The starting design is an antibody Fv, made of a VH and a VL domain, set against a Streptomyces protein of peptidase inhibitor family I36. All structures and binding effects described here are computed, not measured.

Target sequence: MRTRSVLTALGASVALTLGAASGAGADVGPAAPFEDCKRGYICVYTGLNGTGVMQKWLGDDPNWLDGDKQFHGRVRSICNHGTEDPNNLETVLFYFQTNYRSYYASAGKDWCGNTQSDGSSVKLRSHKWVKA

Starting design: VH: EVQLQESGPSLVKPSQTLSLTCSVTGDSIRHGLWSWIRKFPGNKLEYMGYIIIGDETYYHPSLKSRISITRDTSKNQYYLQLNSVTTEDTATYYCASNPLDVWGAGTTVTVSS VL: DIVLTQSPATLSVTPGDSVSLSCRASQSVEESLHWYQQKSHESPRLLIKYASIRASGIPSRFSGSGSGTDFTLSINSVETEDFGMYFCQQNYQDNSTFGGGTKLEIK

Computed backbone of the complex, before any changes:
């Protein structure tokens, strides 16, 4: 079961059509959390539940502040939609500093969620894929 | 409920190797960060190092030549080995999970002749 | 090494008083600063993680604040079970360090 699809059912949010007798309202539910984190990617977000400014990677990034896939913000949510890997590189480690220094936490395959329970953010600056 | 428990000798002679085991129940050590910390007489705490997924380790610089942290995920245990101990290594040794929110009970190790 | 300096070394109070304990880092640790309580003959207990987030099960009279180099643990209306040692710890670097501690004692 993919976590993204489960969360699309915030659907209560998406949508009970209550009292739609008056013209057959089509329900419009809210966007599914992390829907824009496509298969194969590790994604980070400035907002909760996959909102705000997003950056994504297919591979490792030793320095989020340089190169073509930069992220200067603070992270409130993460989604690991990595695919099955022949070398089992399916888990992502995140670090507070560049070059894989100062370990913060890991995200296993198909784990998507917020970085802190109180909704606060953390400043992360590198990540790498490792065996599960 | 995650629980950690240290085991090993309470008395070790100088120049020997101190070996401790941390047994973890209630969660898998396959992921997460698993630490060793020690408390010297006089209430000084020293972070010794950790092991994480992929068997990557970090060691305190002052211990780097003598320390080894390893794990056995099939037994859900991780280990401390400290070589060539001296009386200065007398301390209470703790294992703990990241972010040091669950600690073992601690085991006191005395290094003496 | 990042040195964490805790002050005061000892704080004598009466139950019901409100207190603040200080931890100052020799260089910025951003928010990667954690607070622990250790009572006699017990293991350390995490109180506050990442400067301001109470750990699970910690009473609301404990709160933390600060970022960068200056951090404070506040205890509003000290209770008798709060007496003991308090340590700060940084894990901003892999070479994690602890402060020297503050002893909170009755009187």
């Amino acid at each position: 079961m993919r976590t993204r699809s489960v969360l699309t059912a915030l659907g209560a949010s998406v949508a009970l059509t209550l009292g739609a007798a008056s013209g057959a309202g089509a329900d419009v539910g809210p966007a599914a959390p992390f829907e824009d984190c496509k298969r194969g990617y590790i994604c980070v977000y400035t907002g909760l539940n996959g909102t705000g400014v997003m950056q994504k990677w297919l591979g490792d990034d030793p320095n989020w502040l340089d190169g073509d896939k930069q992220f200067h913000g603070r992270v409130r949510s993460i989604c690991n939609h990595g695919t099955e890997d022949p070398n089992n590189l399916e888990t992502v480690l995140f670090y507070f500093q560049t070059n894989y220094r100062s370990y913060y936490a890991s995200a296993g395959k198909d784990w998507c969620g917020n970085t802190q329970s109180d909704g606060s953010s953390v400043k992360l600056r590198s990540h790498k894929w490792v065996k599960a | 409920e995650v629980q950690l428990q240290e085991s090993g000798p309470s008395l070790v002679k100088p120049s020997q190797t101190l070996s401790l085991t941390c047994s973890v129940t209630g969660d898998s050590i396959r992921h997460g960060l698993w630490s060793w910390i020690r408390k010297f007489p006089g209430n000084k705490l020293e972070y010794m190092g950790y092991i994480i997924i992929g068997d990557e380790t970090y060691y305190h610089p002052s211990l780097k030549s003598r320390i080894s942290i390893t794990r056995d995920t099939s037994k859900n245990q991780y280990y401390l080995q400290l070589n060539s101990v001296t009386t200065e290594d007398t301390a209470t040794y703790y294992c703990a999970s990241n972010p040091l929110d669950v600690w073992g009970a601690g085991t006191t190790v005395t290094v003496s002749s | 090494d990042i040195v964490l300096t805790q002050s005061p070394a000892t704080l004598s109070v009466t139950p019901g008083d409100s207190v603040s304990l200080s931890c100052r880092a020799s260089q910025s640790v951003e928010e990667s600063l954690h607070w622990y309580q250790q009572k006699s003959h017990e293991s350390p207990r995490l109180l506050i993680k990442y400067a301001s987030i109470r750990a699970s099960g910690i009473p609301s009279r404990f709160s933390g604040s600060g970022s960068g180099t200056d951090f404070t643990l506040s205890i509003n209306s000290v209770e008798t079970e709060d007496f003991g040692m308090y340590f700060c710890q940084q894990n901003y670097q892999d070479n994690s360090t602890f402060g020297g501690g503050t002893k909170l004692e009755i009187k």

Numbering runs sequentially along each chain, not by an antibody scheme. Binder residues carry the label VH or VL, and all others belong to the target.

On the VH side, VH Leu33 and VH Ile52 rest against Tyr103, VH Ile53 lies on Leu93 and Ala132, and VH Glu56 forms a salt bridge with Lys128. On the VL side, VL Glu30 and VL Glu31 pair with Lys123 and Arg74, respectively. VL Tyr50 lies against Phe96 and Tyr104, VL Ile53 meets Gln116 and Asp118, and CDR-L3 hydrogen-bonds to Gln97 and Ser102. Each variant is built on the running best, initially this design, and compared with it.

We begin with VH Ile52Asp, in CDR-H2, where the isoleucine packs against Tyr103. The mutation leaves the Fv a far weaker predicted binder and is dropped. No reliable pose emerges, but a carboxylate probably pays heavily for shedding water beside an aromatic ring.

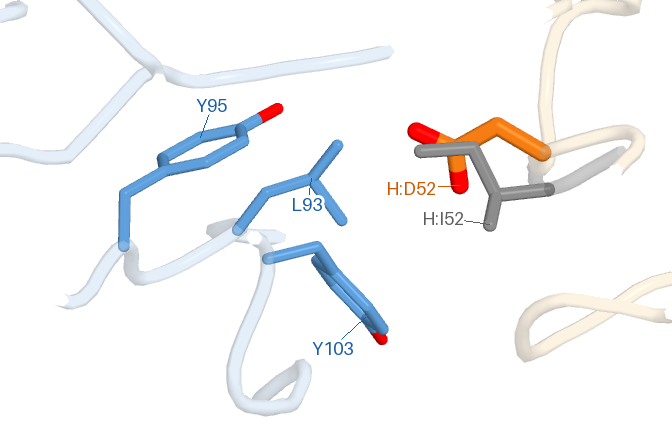
VH Ile52Asp overlaid on the earlier pose near Leu93, Tyr95 and Tyr103, with the old side chain gray, the new one orange and target residues blue. The close-ups each come from a single predicted structure, whose polar contacts are dashed; some don't hold up in repeat predictions, and the text doesn't count them.

Next comes VL Glu30Met + Ser32Phe + Asn91Asp. The glutamate forms the salt bridge with Lys123, the serine grazes Phe96, and the asparagine grazes Phe96 and Ser102. The predicted affinity trails that of the running best, so the set is discarded. The variant cannot be placed with confidence. A lost charge pair, added bulk or the new acid could each be responsible.

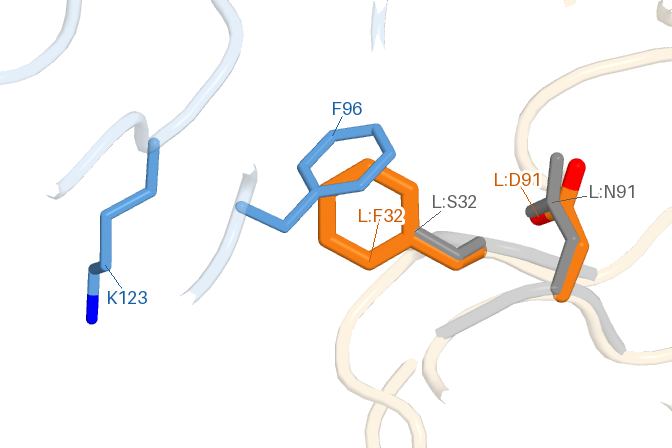
VL Asn91Asp and VL Ser32Phe overlaid on the earlier pose, with Phe96 and Lys123.

VH Asn98His changes a CDR-H3 residue that has no lasting contact with the target. It makes predicted binding stronger, and this variant becomes the running best. The pose shifts, and the histidine packs against Tyr103 while hydrogen-bonding to the backbone of Tyr104. An imidazole offers both a flat face and polar nitrogens, which probably suits an aromatic side chain next to accessible backbone.

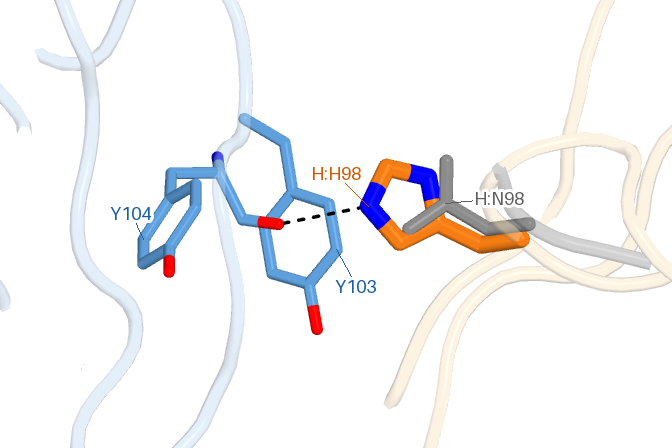
VH Asn98His with Tyr103 and Tyr104.

Consider VL Asp94Leu, in CDR-L3, where the aspartate hydrogen-bonds to the backbone of Ser102 and Tyr103. Relative to the running best, computed affinity is sharply lowered, and the aspartate stays. The model finds no dependable pose. Leucine is similar in shape but its side chain cannot accept hydrogen bonds, so a polar anchor on this target loop is presumably lost.

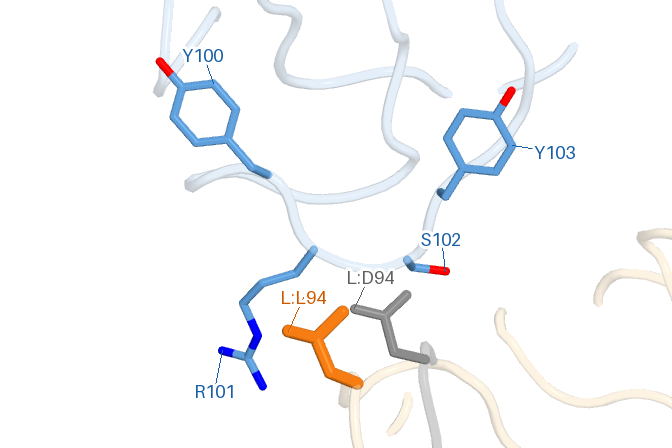
VL Asp94Leu beside Arg101, Ser102 and Tyr103.

VL Tyr50Gly removes a CDR-L2 ring that now lies against Phe96, Tyr104 and Gln116. The prediction is that it strongly disfavors complex formation, and it is not kept. The pose is uncertain, but glycine would plausibly leave a gap where the tyrosine covers an aromatic patch.

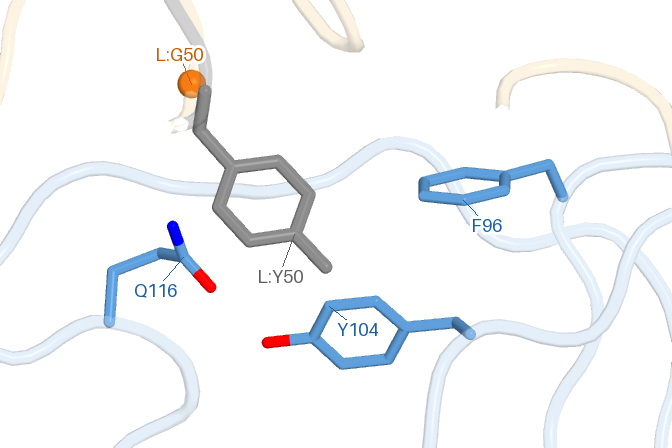
VL Tyr50Gly overlaid on the earlier pose, with Phe96, Tyr104 and Gln116.

VH Ile52Val shortens a side chain that, in the running best, touches both Leu93 and Tyr103. It leaves the Fv a weaker binder in the model, so isoleucine remains. Valine keeps the contact with Tyr103 but no longer reaches Leu93. Being hydrophobic is apparently not enough here, and size seems to matter too.

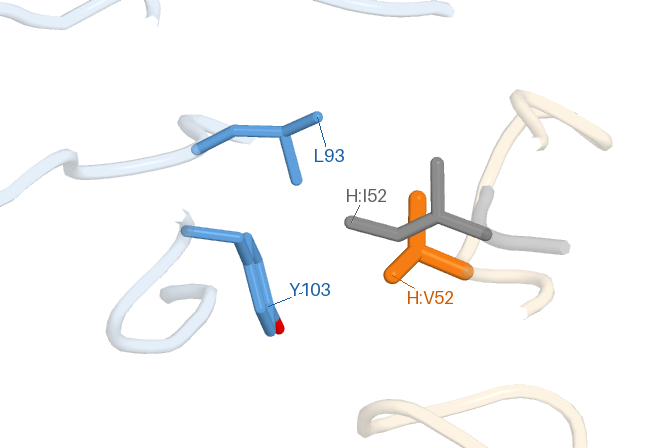
VH Ile52Val with Leu93 and Tyr103.

Now take VH Arg30Lys + Ile52Leu + Ile53Tyr. The arginine, in CDR-H1, only brushes Ala132. VH Ile52 lies on Leu93 and Tyr103, and VH Ile53 on Val130 and Ala132. The computed affinity exceeds that of the running best, and all three mutations are carried forward.

In a shifted pose, the lysine hydrogen-bonds to the backbone of Ala132, and the leucine packs against Tyr103 alone. The tyrosine spreads over Thr91, Leu93, Val130, Lys131 and Ala132 and hydrogen-bonds to the Lys131 backbone. Its broad ring seems well suited to this surface of strands and chain terminus, but no variant isolates it, so the credit belongs to the set.

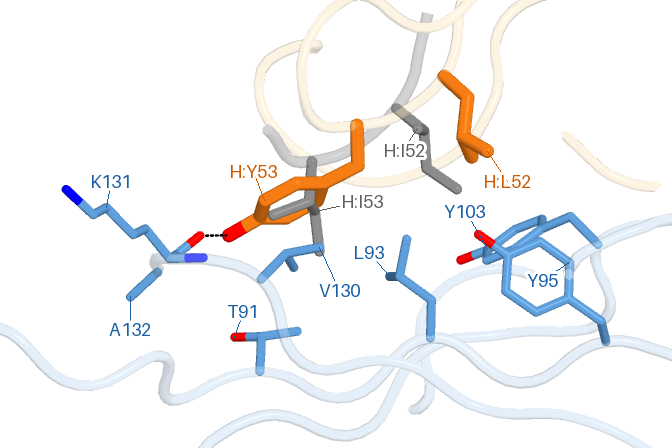
VH Ile53Tyr and VH Ile52Leu among Thr91, Leu93, Tyr103, Val130, Lys131 and Ala132.

VL Tyr92Thr replaces a CDR-L3 residue whose ring packs against Gln97 and whose backbone hydrogen-bonds to Gln97 and Ser102. It makes predicted binding weaker and is set aside. The backbone bonds survive while the packing disappears, though the contacts alone do not establish that as the cause.

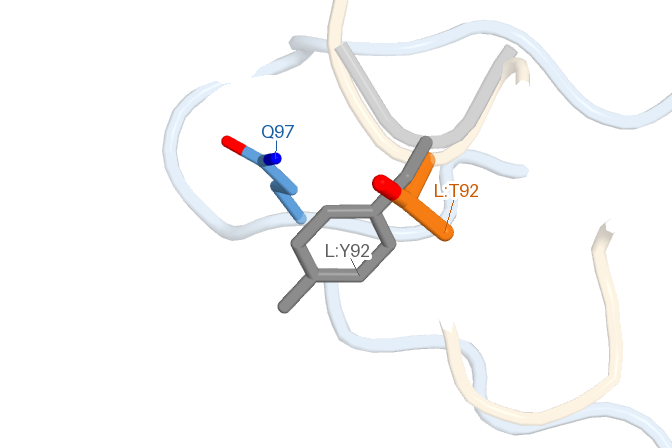
VL Tyr92Thr with Gln97.

Consider VL Ser56Asn, at a CDR-L2 position with no persistent target contact. Predicted affinity is neither appreciably raised nor lowered, and the running best stands. Although the pose shifts, asparagine finds no steady partner either, as one might expect for a small polar residue at the margin of the interface.

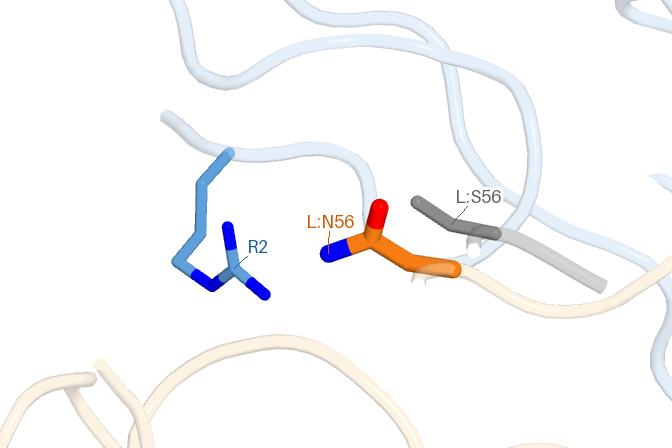
VL Ser56Asn with Arg2.

VL Ser56Tyr puts a large ring at the same unengaged position. In the model it leaves complex formation essentially unaffected, and serine is retained. The tyrosine does reach Met1, but a chain terminus is often mobile and may offer little to hold. A new contact need not be a useful one.

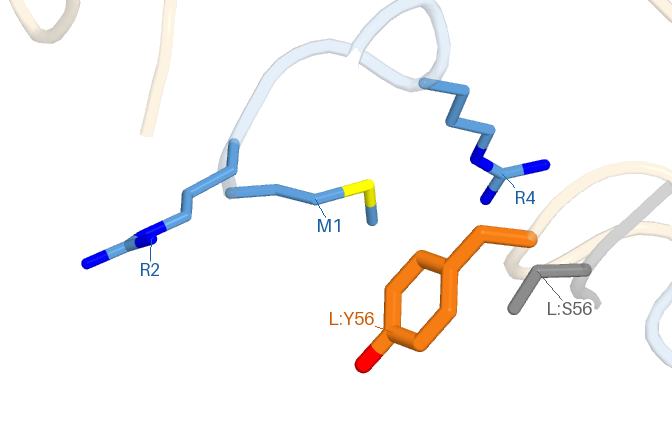
VL Ser56Tyr with Met1, Arg2 and Arg4.

In VL Ile53Trp + Ser56Gly + Asp94Ile, the original isoleucine packs against Gln116 and Asp118, the serine is unengaged, and the aspartate hydrogen-bonds with Ser102. The combination leaves the Fv a much weaker predicted binder and is abandoned. No trustworthy pose results. Another hydrophobic residue in place of VL Asp94 is a reasonable suspect, given the leucine variant, but the other two mutations may also contribute.

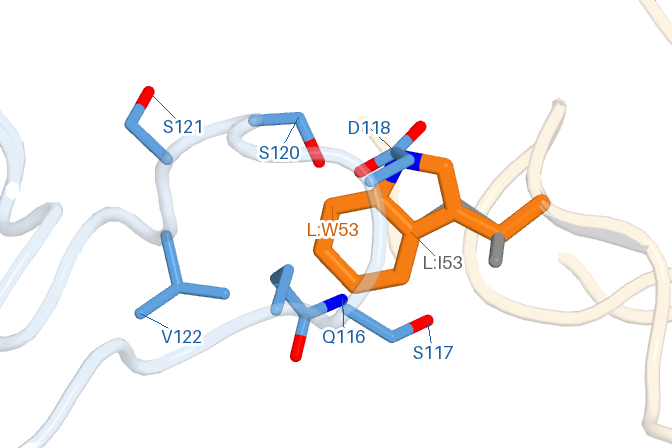
VL Ile53Trp overlaid on the earlier pose, near Gln116, Ser117, Asp118 and Ser120.

VH Gly32Arg adds a long, charged side chain in CDR-H1, where the glycine just skims Tyr103. The modelled affinity trails that of the running best, so glycine stays. The arginine makes no lasting contact and the pose moves. VH Leu52 gains Leu93, VH Tyr53 bonds to Ser106, and the VL Gln93 backbone bonds to Ser102. These gains do not explain the decline, which may reflect a lack of room for arginine.

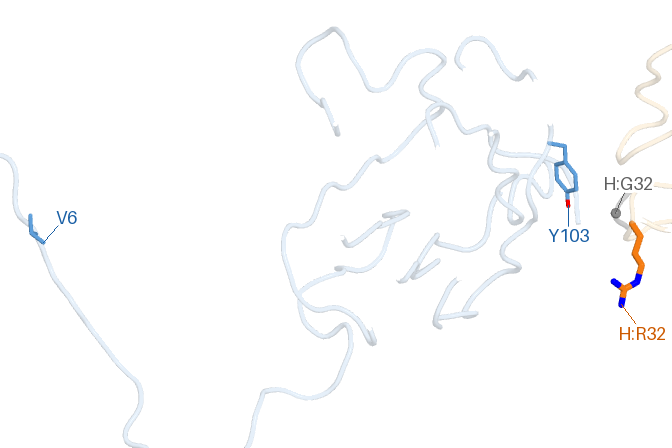
VH Gly32Arg with Val6 and Tyr103.

VL Tyr50Lys exchanges the ring on Phe96, Tyr104 and Gln116 for a flexible, positively charged chain. It makes computed binding far weaker and is not adopted. The Fv has no well-defined placement. Together with the glycine variant, this suggests that the patch needs a broad, flat partner, and that length alone cannot substitute.

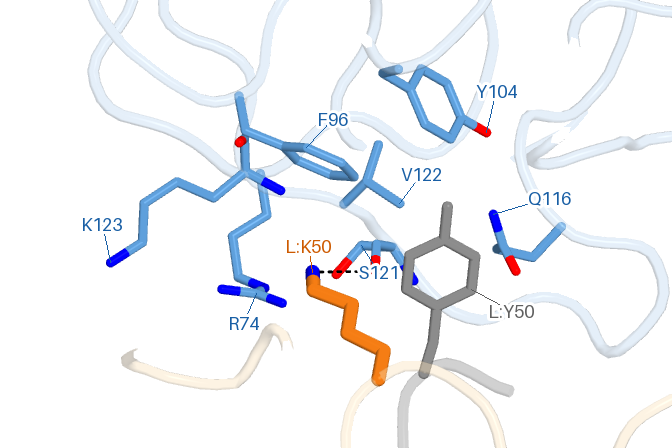
VL Tyr50Lys with Phe96, Tyr104, Gln116 and nearby Arg74 and Lys123.

Consider VL Tyr92Asn, again at the residue that packs on Gln97 and bonds through its backbone to Gln97 and Ser102. Predicted affinity is about the same, and the running best keeps its tyrosine. The backbone bonds persist, while the packing on Gln97 is lost, as is that of VL Tyr50 on Phe96. The ring at VL position 92 therefore appears dispensable, and the contacts do not explain why threonine fares worse than asparagine.

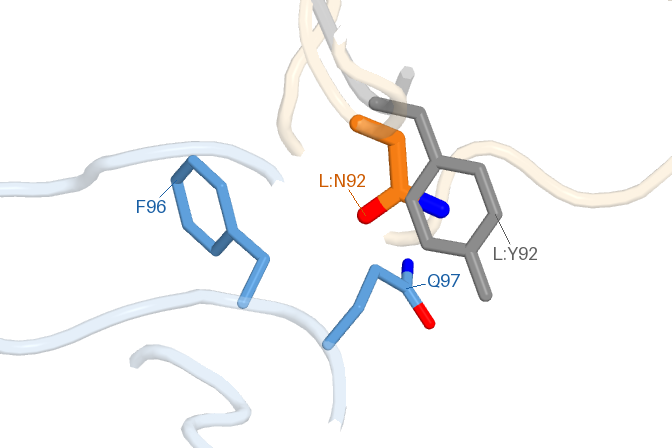
VL Tyr92Asn with Phe96 and Gln97.

VH Leu52Gln places an amide where leucine rests against Tyr103. It is predicted to disfavor complex formation strongly, so leucine stays. Glutamine only grazes Tyr95 and Tyr103, and the pose shifts. VH His31 picks up Ala132 and the Lys131 backbone, and VH His98 bonds to the Tyr103 backbone. Meanwhile VH Tyr53 loses Leu93, VL Tyr50 loses Gln116, and the VL Asp94 backbone lets go of Ser102. As with aspartate, a polar group seems a poor substitute for hydrophobic packing here.

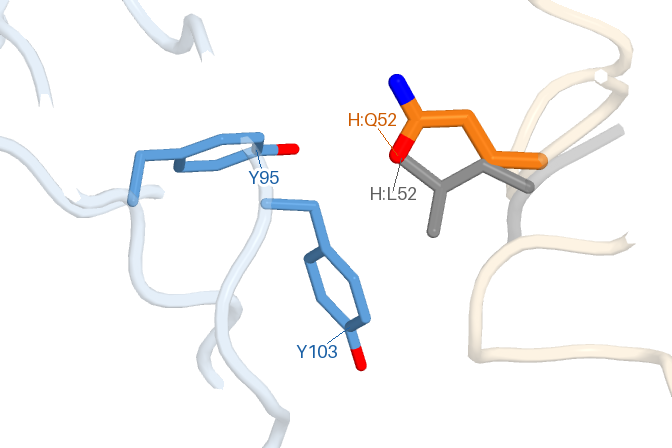
VH Leu52Gln with Tyr95 and Tyr103.

VH Gly54Glu adds a side chain at a CDR-H2 position with no steady target contact. It leaves the Fv a stronger predicted binder and is carried forward. The glutamate lies against Val130 and hydrogen-bonds to the Lys131 backbone. Nearby, VH His31 gains Ala132, VH Leu52 gains Leu93, and VH Tyr53 bonds to Ser106. Glutamate probably suits the site because its methylenes can cover the valine while its carboxylate reaches backbone.

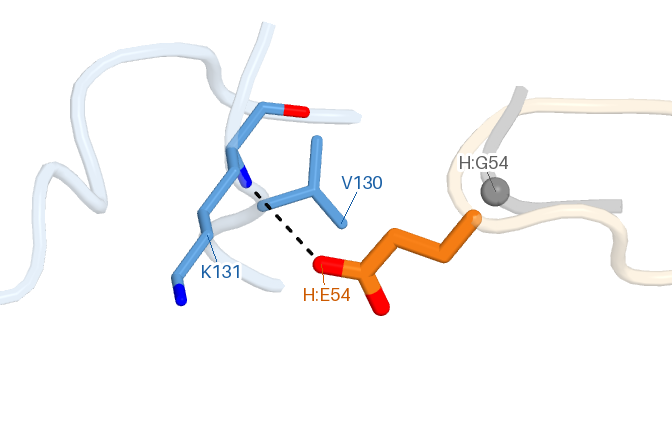
VH Gly54Glu with Val130 and Lys131.

This variant is the best overall and is predicted to bind far better than the start, with a confidently modelled interface. It carries VH Arg30Lys + Ile52Leu + Ile53Tyr + Gly54Glu + Asn98His, and VL is unchanged.

Final design: VH: EVQLQESGPSLVKPSQTLSLTCSVTGDSIKHGLWSWIRKFPGNKLEYMGYILYEDETYYHPSLKSRISITRDTSKNQYYLQLNSVTTEDTATYYCASHPLDVWGAGTTVTVSS VL: DIVLTQSPATLSVTPGDSVSLSCRASQSVEESLHWYQQKSHESPRLLIKYASIRASGIPSRFSGSGSGTDFTLSINSVETEDFGMYFCQQNYQDNSTFGGGTKLEIK

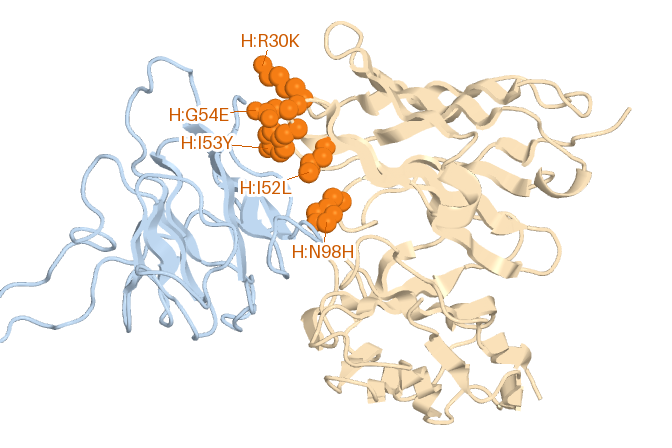
The whole final complex, with the target pale blue, the binder pale orange and side chains that differ from the start as orange spheres.

What does this target want? The predictions favor a large aliphatic residue at VH position 52 against Leu93 and Tyr103, and histidine at VH position 98, packing on Tyr103 and bonding to the Tyr104 backbone. Toward the target's C terminus, they favor glutamate at VH position 54 beside a tyrosine at VH position 53, although that tyrosine is tested only with other mutations. In VL, they favor keeping VL Tyr50 on Phe96 and Tyr104, and VL Asp94 on the Ser102 backbone.

The final model also pairs binder acids with target bases: VH Asp27 with Arg4, VH Glu56 with Lys128, VL Glu30 with Arg74 and Lys123, and VL Glu31 with Arg74. None of these acids is tested alone. VL position 56 appears tolerant, and VL position 92 accepts asparagine as well as tyrosine.

The predictions argue against polar or shorter side chains at VH position 52, arginine at VH position 32, removing the ring at VL position 50, threonine at VL position 92, and hydrophobic replacements for VL Asp94.